# A nanobody against a Myroides DUF2262 protein

Our target was a DUF2262 domain-containing protein from Myroides: MTITVKDFEVADYDQDVLQMDLAHGEEEITIAIHNMDDNLEGLLADVNTIVSDLQAFDQRGKRLIVDELYDAYCEDGSITDEAFMQGLNLISLYFTGDTAVEFMYEGGDLFGGHFLTIEMANGQFDDGVCIDG

The starting nanobody, numbered sequentially along its chain, was: QVQLQESGGGLVQAGGSLRLSCKASGIKIRRSIMTWYRQAPGKERELVALISSRGYTRTVDSVKGRFTISRDNVQNTVYLEMNNLKPEDTAVYYCNARVSPARPEYWGQGTQVTVSS

Backbone model:
């Protein structure tokens, strides 16, 4: 499946943001692009690159979050590494150009009320998880 | 434009119940963390309950078992069901939204809840 501009709608809150829903497992995630200047073709290419292998990218993103946060927040062994990971849910991807992508997660019971954000550029995740919310 | 409109506040006797609503326009609550806050006179605004974009809910200890947050994604409305109300629940209740992915934040104007003894 190839995603094109026709799959997007303008976000009500920002006319420079285009967004769509995409099925991911039994849920939907939001794909958004920040459409500034004449970079739409590049943004769509970035979207299709990630979406074509989304399950693998999501798994890598979840592994990064576990590697960064599990020891700090679950040291007492109250949940397992696997249970921590299973509680993470990808909710959106935000494409800002030049292969940059924000992956945004919710952590359910563990991080209820927070967004967990990790950054990717050129198919590689940066270090660190931003806990926002 | 984005608006959060609270309703359902009012005067109620201790032990009574109220249901607050927060209708959103210009954003989708299914893409948002929706939170009820309250502020009593002379006190800081405090979190009461939240519902995440995936539907996870959390309620603070002081109202746990008495207040329930829920939502209707079709009506784009969040609710706070308040039971067994006490005079200390008297406050202005505010709806808040933090929207994914761009993360803008919005507040409603508030609705007054007054619980008489």
């Amino acid at each position: 499946m190839t995603i094109t501009v026709k799959d997007f709608e303008v976000a009500d809150y920002d006319q420079d943001v285009l967004q769509m829903d995409l099925a991911h497992g039994e849920e939907e995630i939001t794909i958004a692009i920040h459409n500034m200047d004449d970079n739409l073709e590049g943004l769509l290419a970035d979207v299709n690159t990630i979406v074509s292998d989304l399950q693998a990218f999501d798994q890598r993103g979840k592994r990064l979050i576990v590697d960064e946060l599990y020891d700090a927040y679950c040291e007492d062994g109250s949940i397992t590494d696997e249970a921590f990971m299973q509680g993470l849910n990808l909710i959106s991807l935000y494409f800002t150009g030049d292969t940059a992508v924000e992956f945004m997660y919710e952590g359910g019971d563990l991080f209820g009320g927070h967004f967990l954000t990790i950054e990717m550029a050129n198919g590689q995740f940066d270090d660190g998880v931003c806990i926002d919310g | 434009q984005v608006q959060l409109q609270e309703s359902g506040g009012g005067l109620v006797q201790a032990g009574g119940s109220l249901r607050l609503s927060c209708k959103a326009s210009g954003i989708k609550i299914r893409r948002s963390i929706m939170t009820w806050y309250r502020q009593a006179p002379g006190k800081e605004r405090e979190l009461v309950a939240l519902i995440s974009s995936r539907g996870y809910t959390r309620t603070v200890d002081s109202v746990k078992g008495r207040f329930t947050i829920s939502r209707d994604n079709v009506q784009n409305t969040v609710y706070l069901e308040m039971n067994n109300l006490k005079p200390e629940d008297t406050a202005v209740y505010y709806c808040n939204a933090r929207v994914s992915p761009a993360r803008p934040e919005y507040w409603g104007q508030g609705t007054q809840v007054t619980v008489s003894s």

All structures and binding changes here were predicted by computation, and none was measured.

## CDR3 and CDR2 against the target's strands

The first mutation, S100R in CDR3, yielded a far looser predicted binder. The serine had rested against the target's F115, and with arginine the model found no reliable way to seat the nanobody. Perhaps a long, charged side chain did not suit this hydrophobic spot. The starting sequence remained our template, the best design so far.

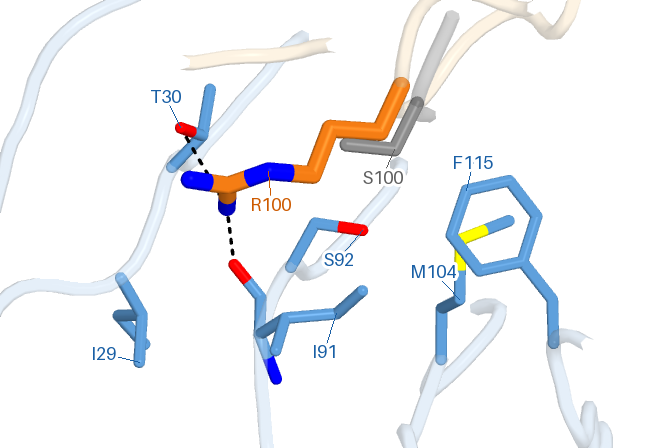
S100R, with the old side chain gray, the new one orange, and target residues including I91, M104 and F115 blue. These views use one predicted model apiece and draw its polar contacts as dashes; the description keeps to bonds found in a majority of the models.

The model suggested that V99F, next door, left affinity far lower than before. Valine had only grazed the target's Y13 and F115, and the mutant had no dependable bound structure. There may have been no room for a ring.

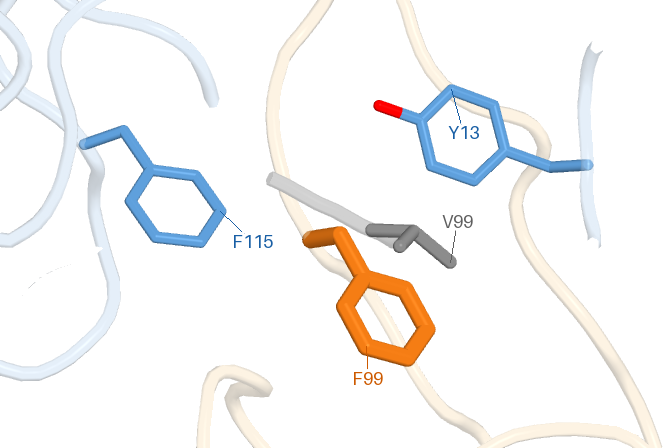
V99F beside the target's Y13 and F115.

The mutant bearing R54K and P101E was predicted to stick far worse than the template. In CDR2, R54 had formed a salt bridge with the target's E27 and hydrogen bonds to its backbone at E28 and L90. In CDR3, P101 had lain against the target's A32, S92 and Y94. The mutant could not be placed with confidence, and either mutation could have been responsible.

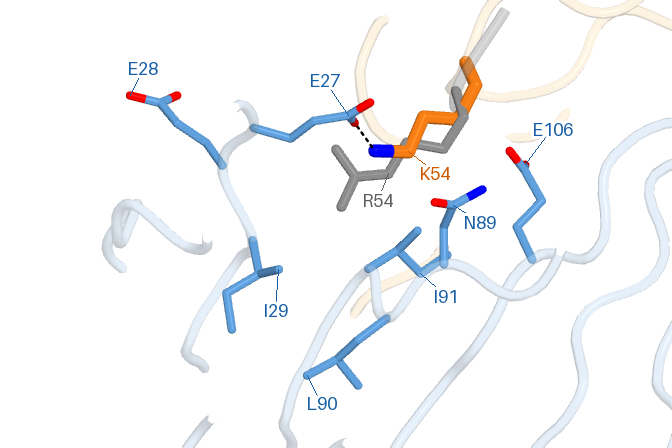
R54K among the target's E27, E28, L90 and E106.

The S100L mutant's engagement with the target likely intensified, making it the new template. Leucine kept the contact with the target's F115 and also reached its M104. Elsewhere contacts shifted, with the binder's R31 gaining a salt bridge to the target's E9. Set beside the arginine result, this suggested that extra size at position 100 helped when it was hydrophobic.

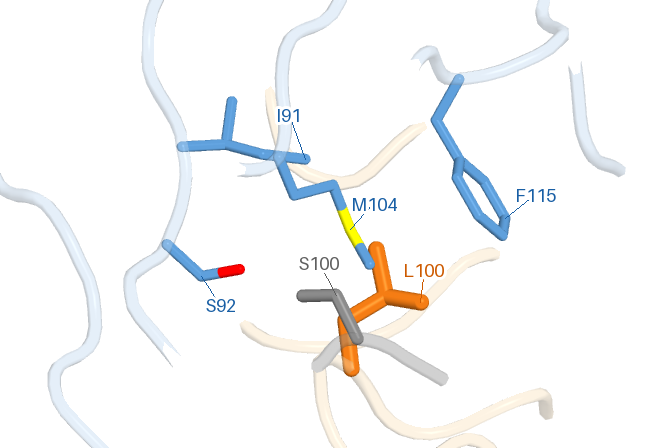
S100L with the target's I91, S92, M104 and F115.

For the P104L mutant, predicted affinity fell relative to the template. Both side chains at this CDR3 position leaned on the target's Y13, but the binder's P101 lost touch with the target's S92. The bulkier leucine may have nudged the loop.

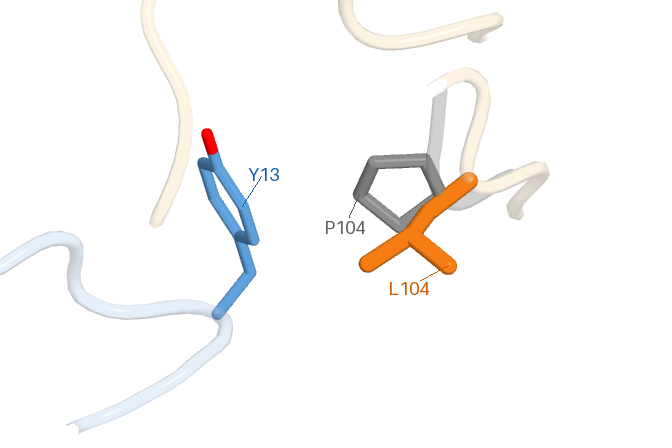
P104L next to the target's Y13.

S53V, applied to CDR2, yielded a tighter predicted binder and joined S100L in the template. Serine had hydrogen-bonded to the target's E106 through both side chain and backbone. Valine kept the backbone bond and settled against the target's I91, while the binder's P101 reached the target's M104. Nonpolar contact was apparently worth more here than the hydroxyl's bond.

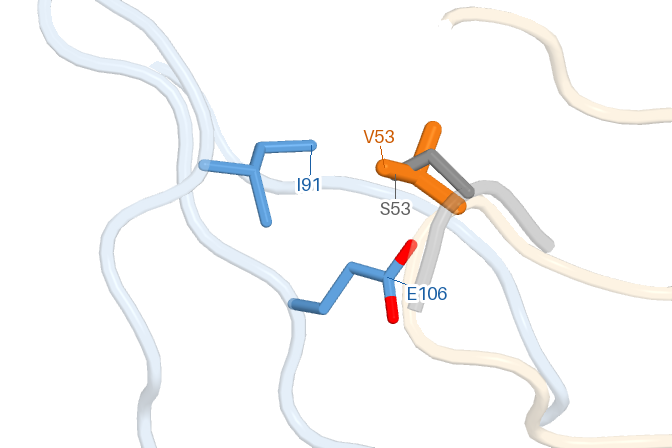
S53V with the target's I91 and E106.

The model suggested that A102P, back in CDR3, left affinity far lower than before. Proline kept alanine's contact with the target's Y13 and added its Y94, and the binder's P101 gained a backbone hydrogen bond to that same Y13. These contacts did not explain the loss, though consecutive prolines might have strained the loop.

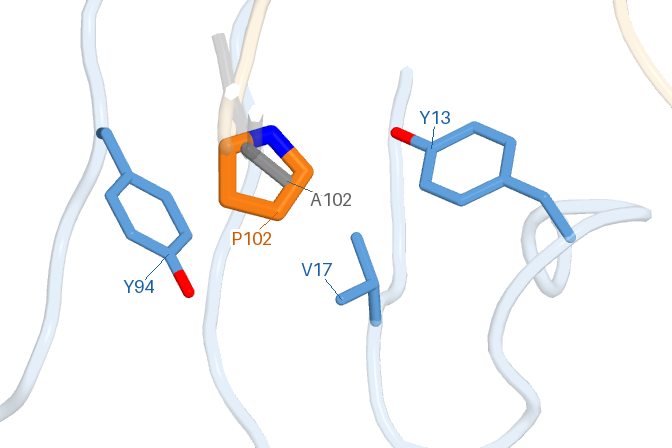
A102P near the target's Y13, V17 and Y94.

## CDR1 and its neighboring loops

The mutant bearing R31Y was expected to stick about as well as the template, which stayed unchanged. This CDR1 arginine had formed salt bridges with the target's E9 and D21, whereas tyrosine lay against D21 and hydrogen-bonded to it. New salt bridges from the binder's K28 and R30 to the target's D12 and E28, respectively, may have compensated.

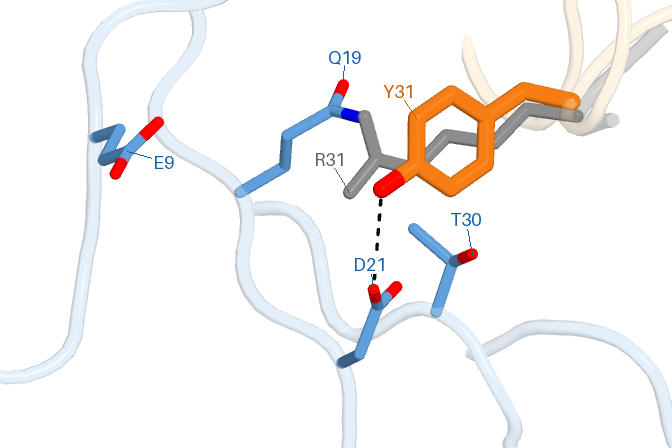
R31Y among the target's E9, Q19, D21 and T30.

With I27L and V53K together, engagement likely faded sharply. In CDR1, position 27 gave up the target's Y13 and merely brushed its D12. In CDR2, lysine kept valine's contacts and added hydrogen bonds to the target's T30 and I91 backbone. Its neighbor R54, however, traded bonds to the target's backbone at E28 and L90 for new interactions with E27 and N89. Either mutation could have carried the cost.

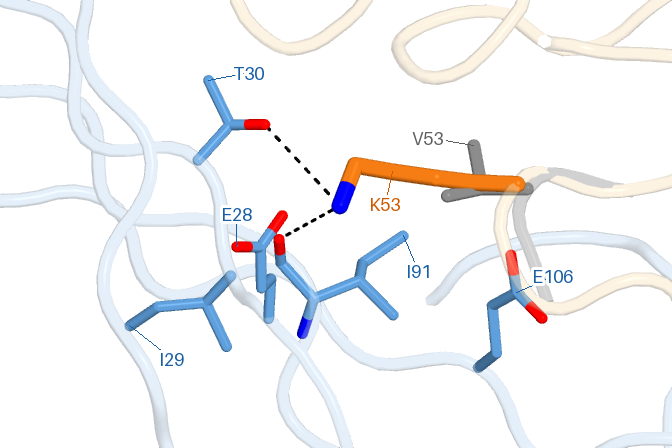
V53K with the target's T30, I91 and E106.

For the I33R mutant, in CDR1, computed affinity fell. Arginine touched the target's F115, as isoleucine had, and added hydrogen bonds to the target's backbone at G113 and G133. But the binder's V2 and P101 lost contacts, and the new bonds perhaps could not repay those losses or the cost of drawing a charge out of water.

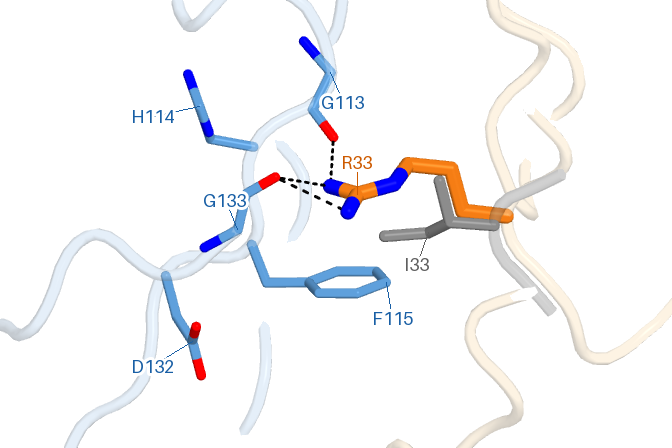
I33R beside the target's G113, F115 and G133.

## CDR2 and CDR3 along the target's loops and strands

R54I and P101V, applied together, yielded a far looser predicted binder. Isoleucine touched the target's N89 and E106 but made none of arginine's hydrogen bonds. Valine held on to the target's A32 and Y94 while losing its S92 and M104. Both sites gave something up, so I could not assign the drop to either alone.

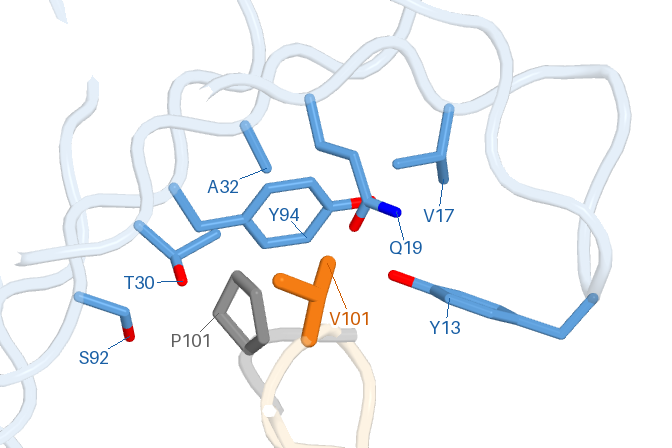
P101V facing the target's A32, S92 and Y94.

The model suggested that R58H left affinity about where it was, and the template kept arginine. This CDR2 residue had rested on the target's G112, which histidine scarcely reached, so that contact seemed to matter little.

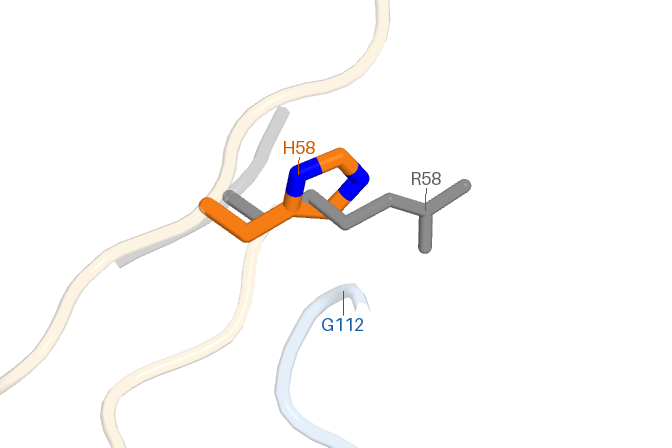
R58H near the target's G112.

The mutant bearing R98L and A102V, both in CDR3, was predicted to stick better than the template, and both mutations were carried forward. R98 had no stable partner in the template, and leucine only skimmed the target's F115. Valine extended alanine's contact with the target's Y13 to its V17 and Y94. A fuller fit on that nonpolar patch was a plausible reason, but neither mutation was tested alone.

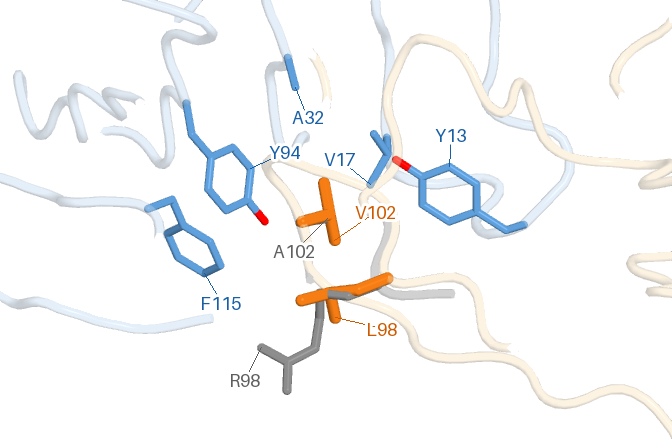
A102V and R98L with the target's Y13, V17, Y94 and F115.

The Y56F mutant's engagement likely remained steady, and the template kept tyrosine. This CDR2 ring had lain along the target's G108, D109, G112 and G113, and phenylalanine retained all but G112. The hydroxyl appeared dispensable.

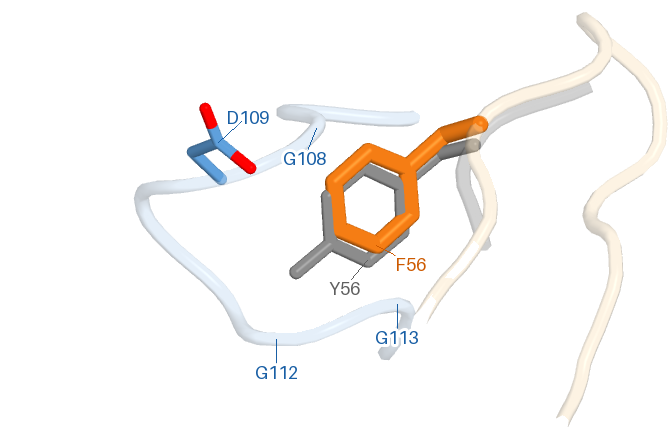
Y56F along the target's G108, D109, G112 and G113.

For the P104S mutant, predicted affinity stayed about level, so proline remained. Serine largely let go of the target's Y13, but the binder's I27 picked it up, and the binder's R103 gained bonds to the target's T117 and D132. A small residue seemed easier to accommodate here than leucine had been.

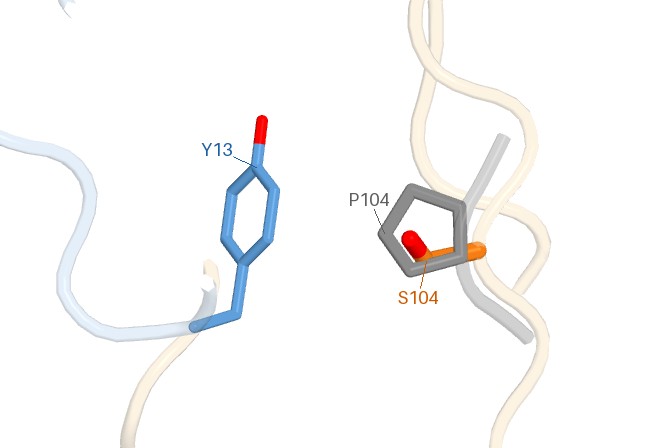
P104S beside the target's Y13.

Y56R, applied to the template, yielded a looser predicted binder. Arginine stayed on the target's G108 and formed a salt bridge with its D109, but left G112 and G113. The binder's R58 also lost the target's G112. This glycine-rich surface probably suited a flat ring better than a flexible, charged chain.

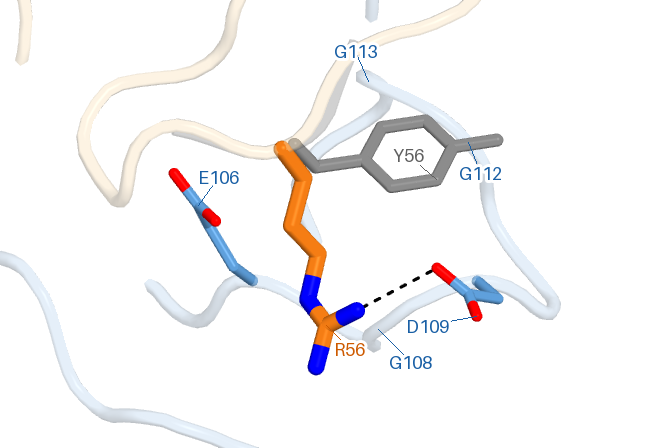
Y56R with the target's G108, D109, G112 and G113.

## The whole interface

The best design carried S53V, R98L, S100L and A102V, and was predicted, with a confidently modelled interface, to bind far better than the starting nanobody.

Its sequence was: QVQLQESGGGLVQAGGSLRLSCKASGIKIRRSIMTWYRQAPGKERELVALISVRGYTRTVDSVKGRFTISRDNVQNTVYLEMNNLKPEDTAVYYCNALVLPVRPEYWGQGTQVTVSS

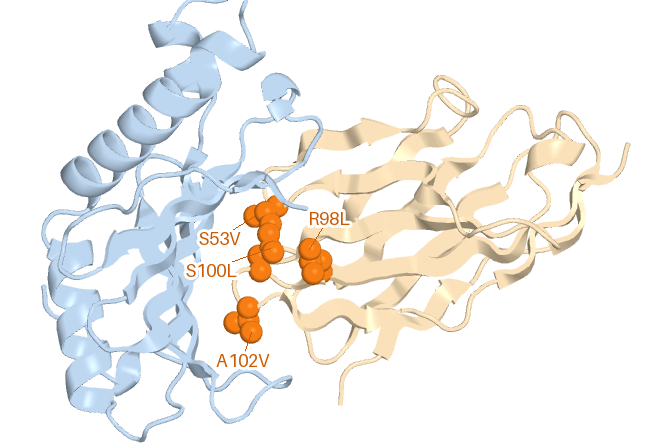
The final complex, with the target pale blue, the binder pale orange, and side chains that differ from the start as orange spheres.

So what did this target want? The predictions favored a CDR3 with moderately sized nonpolar side chains: L100 on the target's M104 and F115, P101 on its A32, S92 and Y94, and V102, introduced alongside L98, on its Y13, V17 and Y94.

In CDR2, they favored valine at 53 against the target's I91, arginine at 54 bonding to the target's backbone, and an aromatic ring at 56, although R54 and P101 were only ever replaced together. In CDR1, basic residues met the target's E9 and D21, with tyrosine tolerated at 31.

The predictions argued against arginine at binder positions 33, 56 and 100, phenylalanine at 99, proline at 102 and leucine at 104. An added hydrogen bond or salt bridge was no guarantee of better predicted binding, whereas every improved mutant had added nonpolar contact.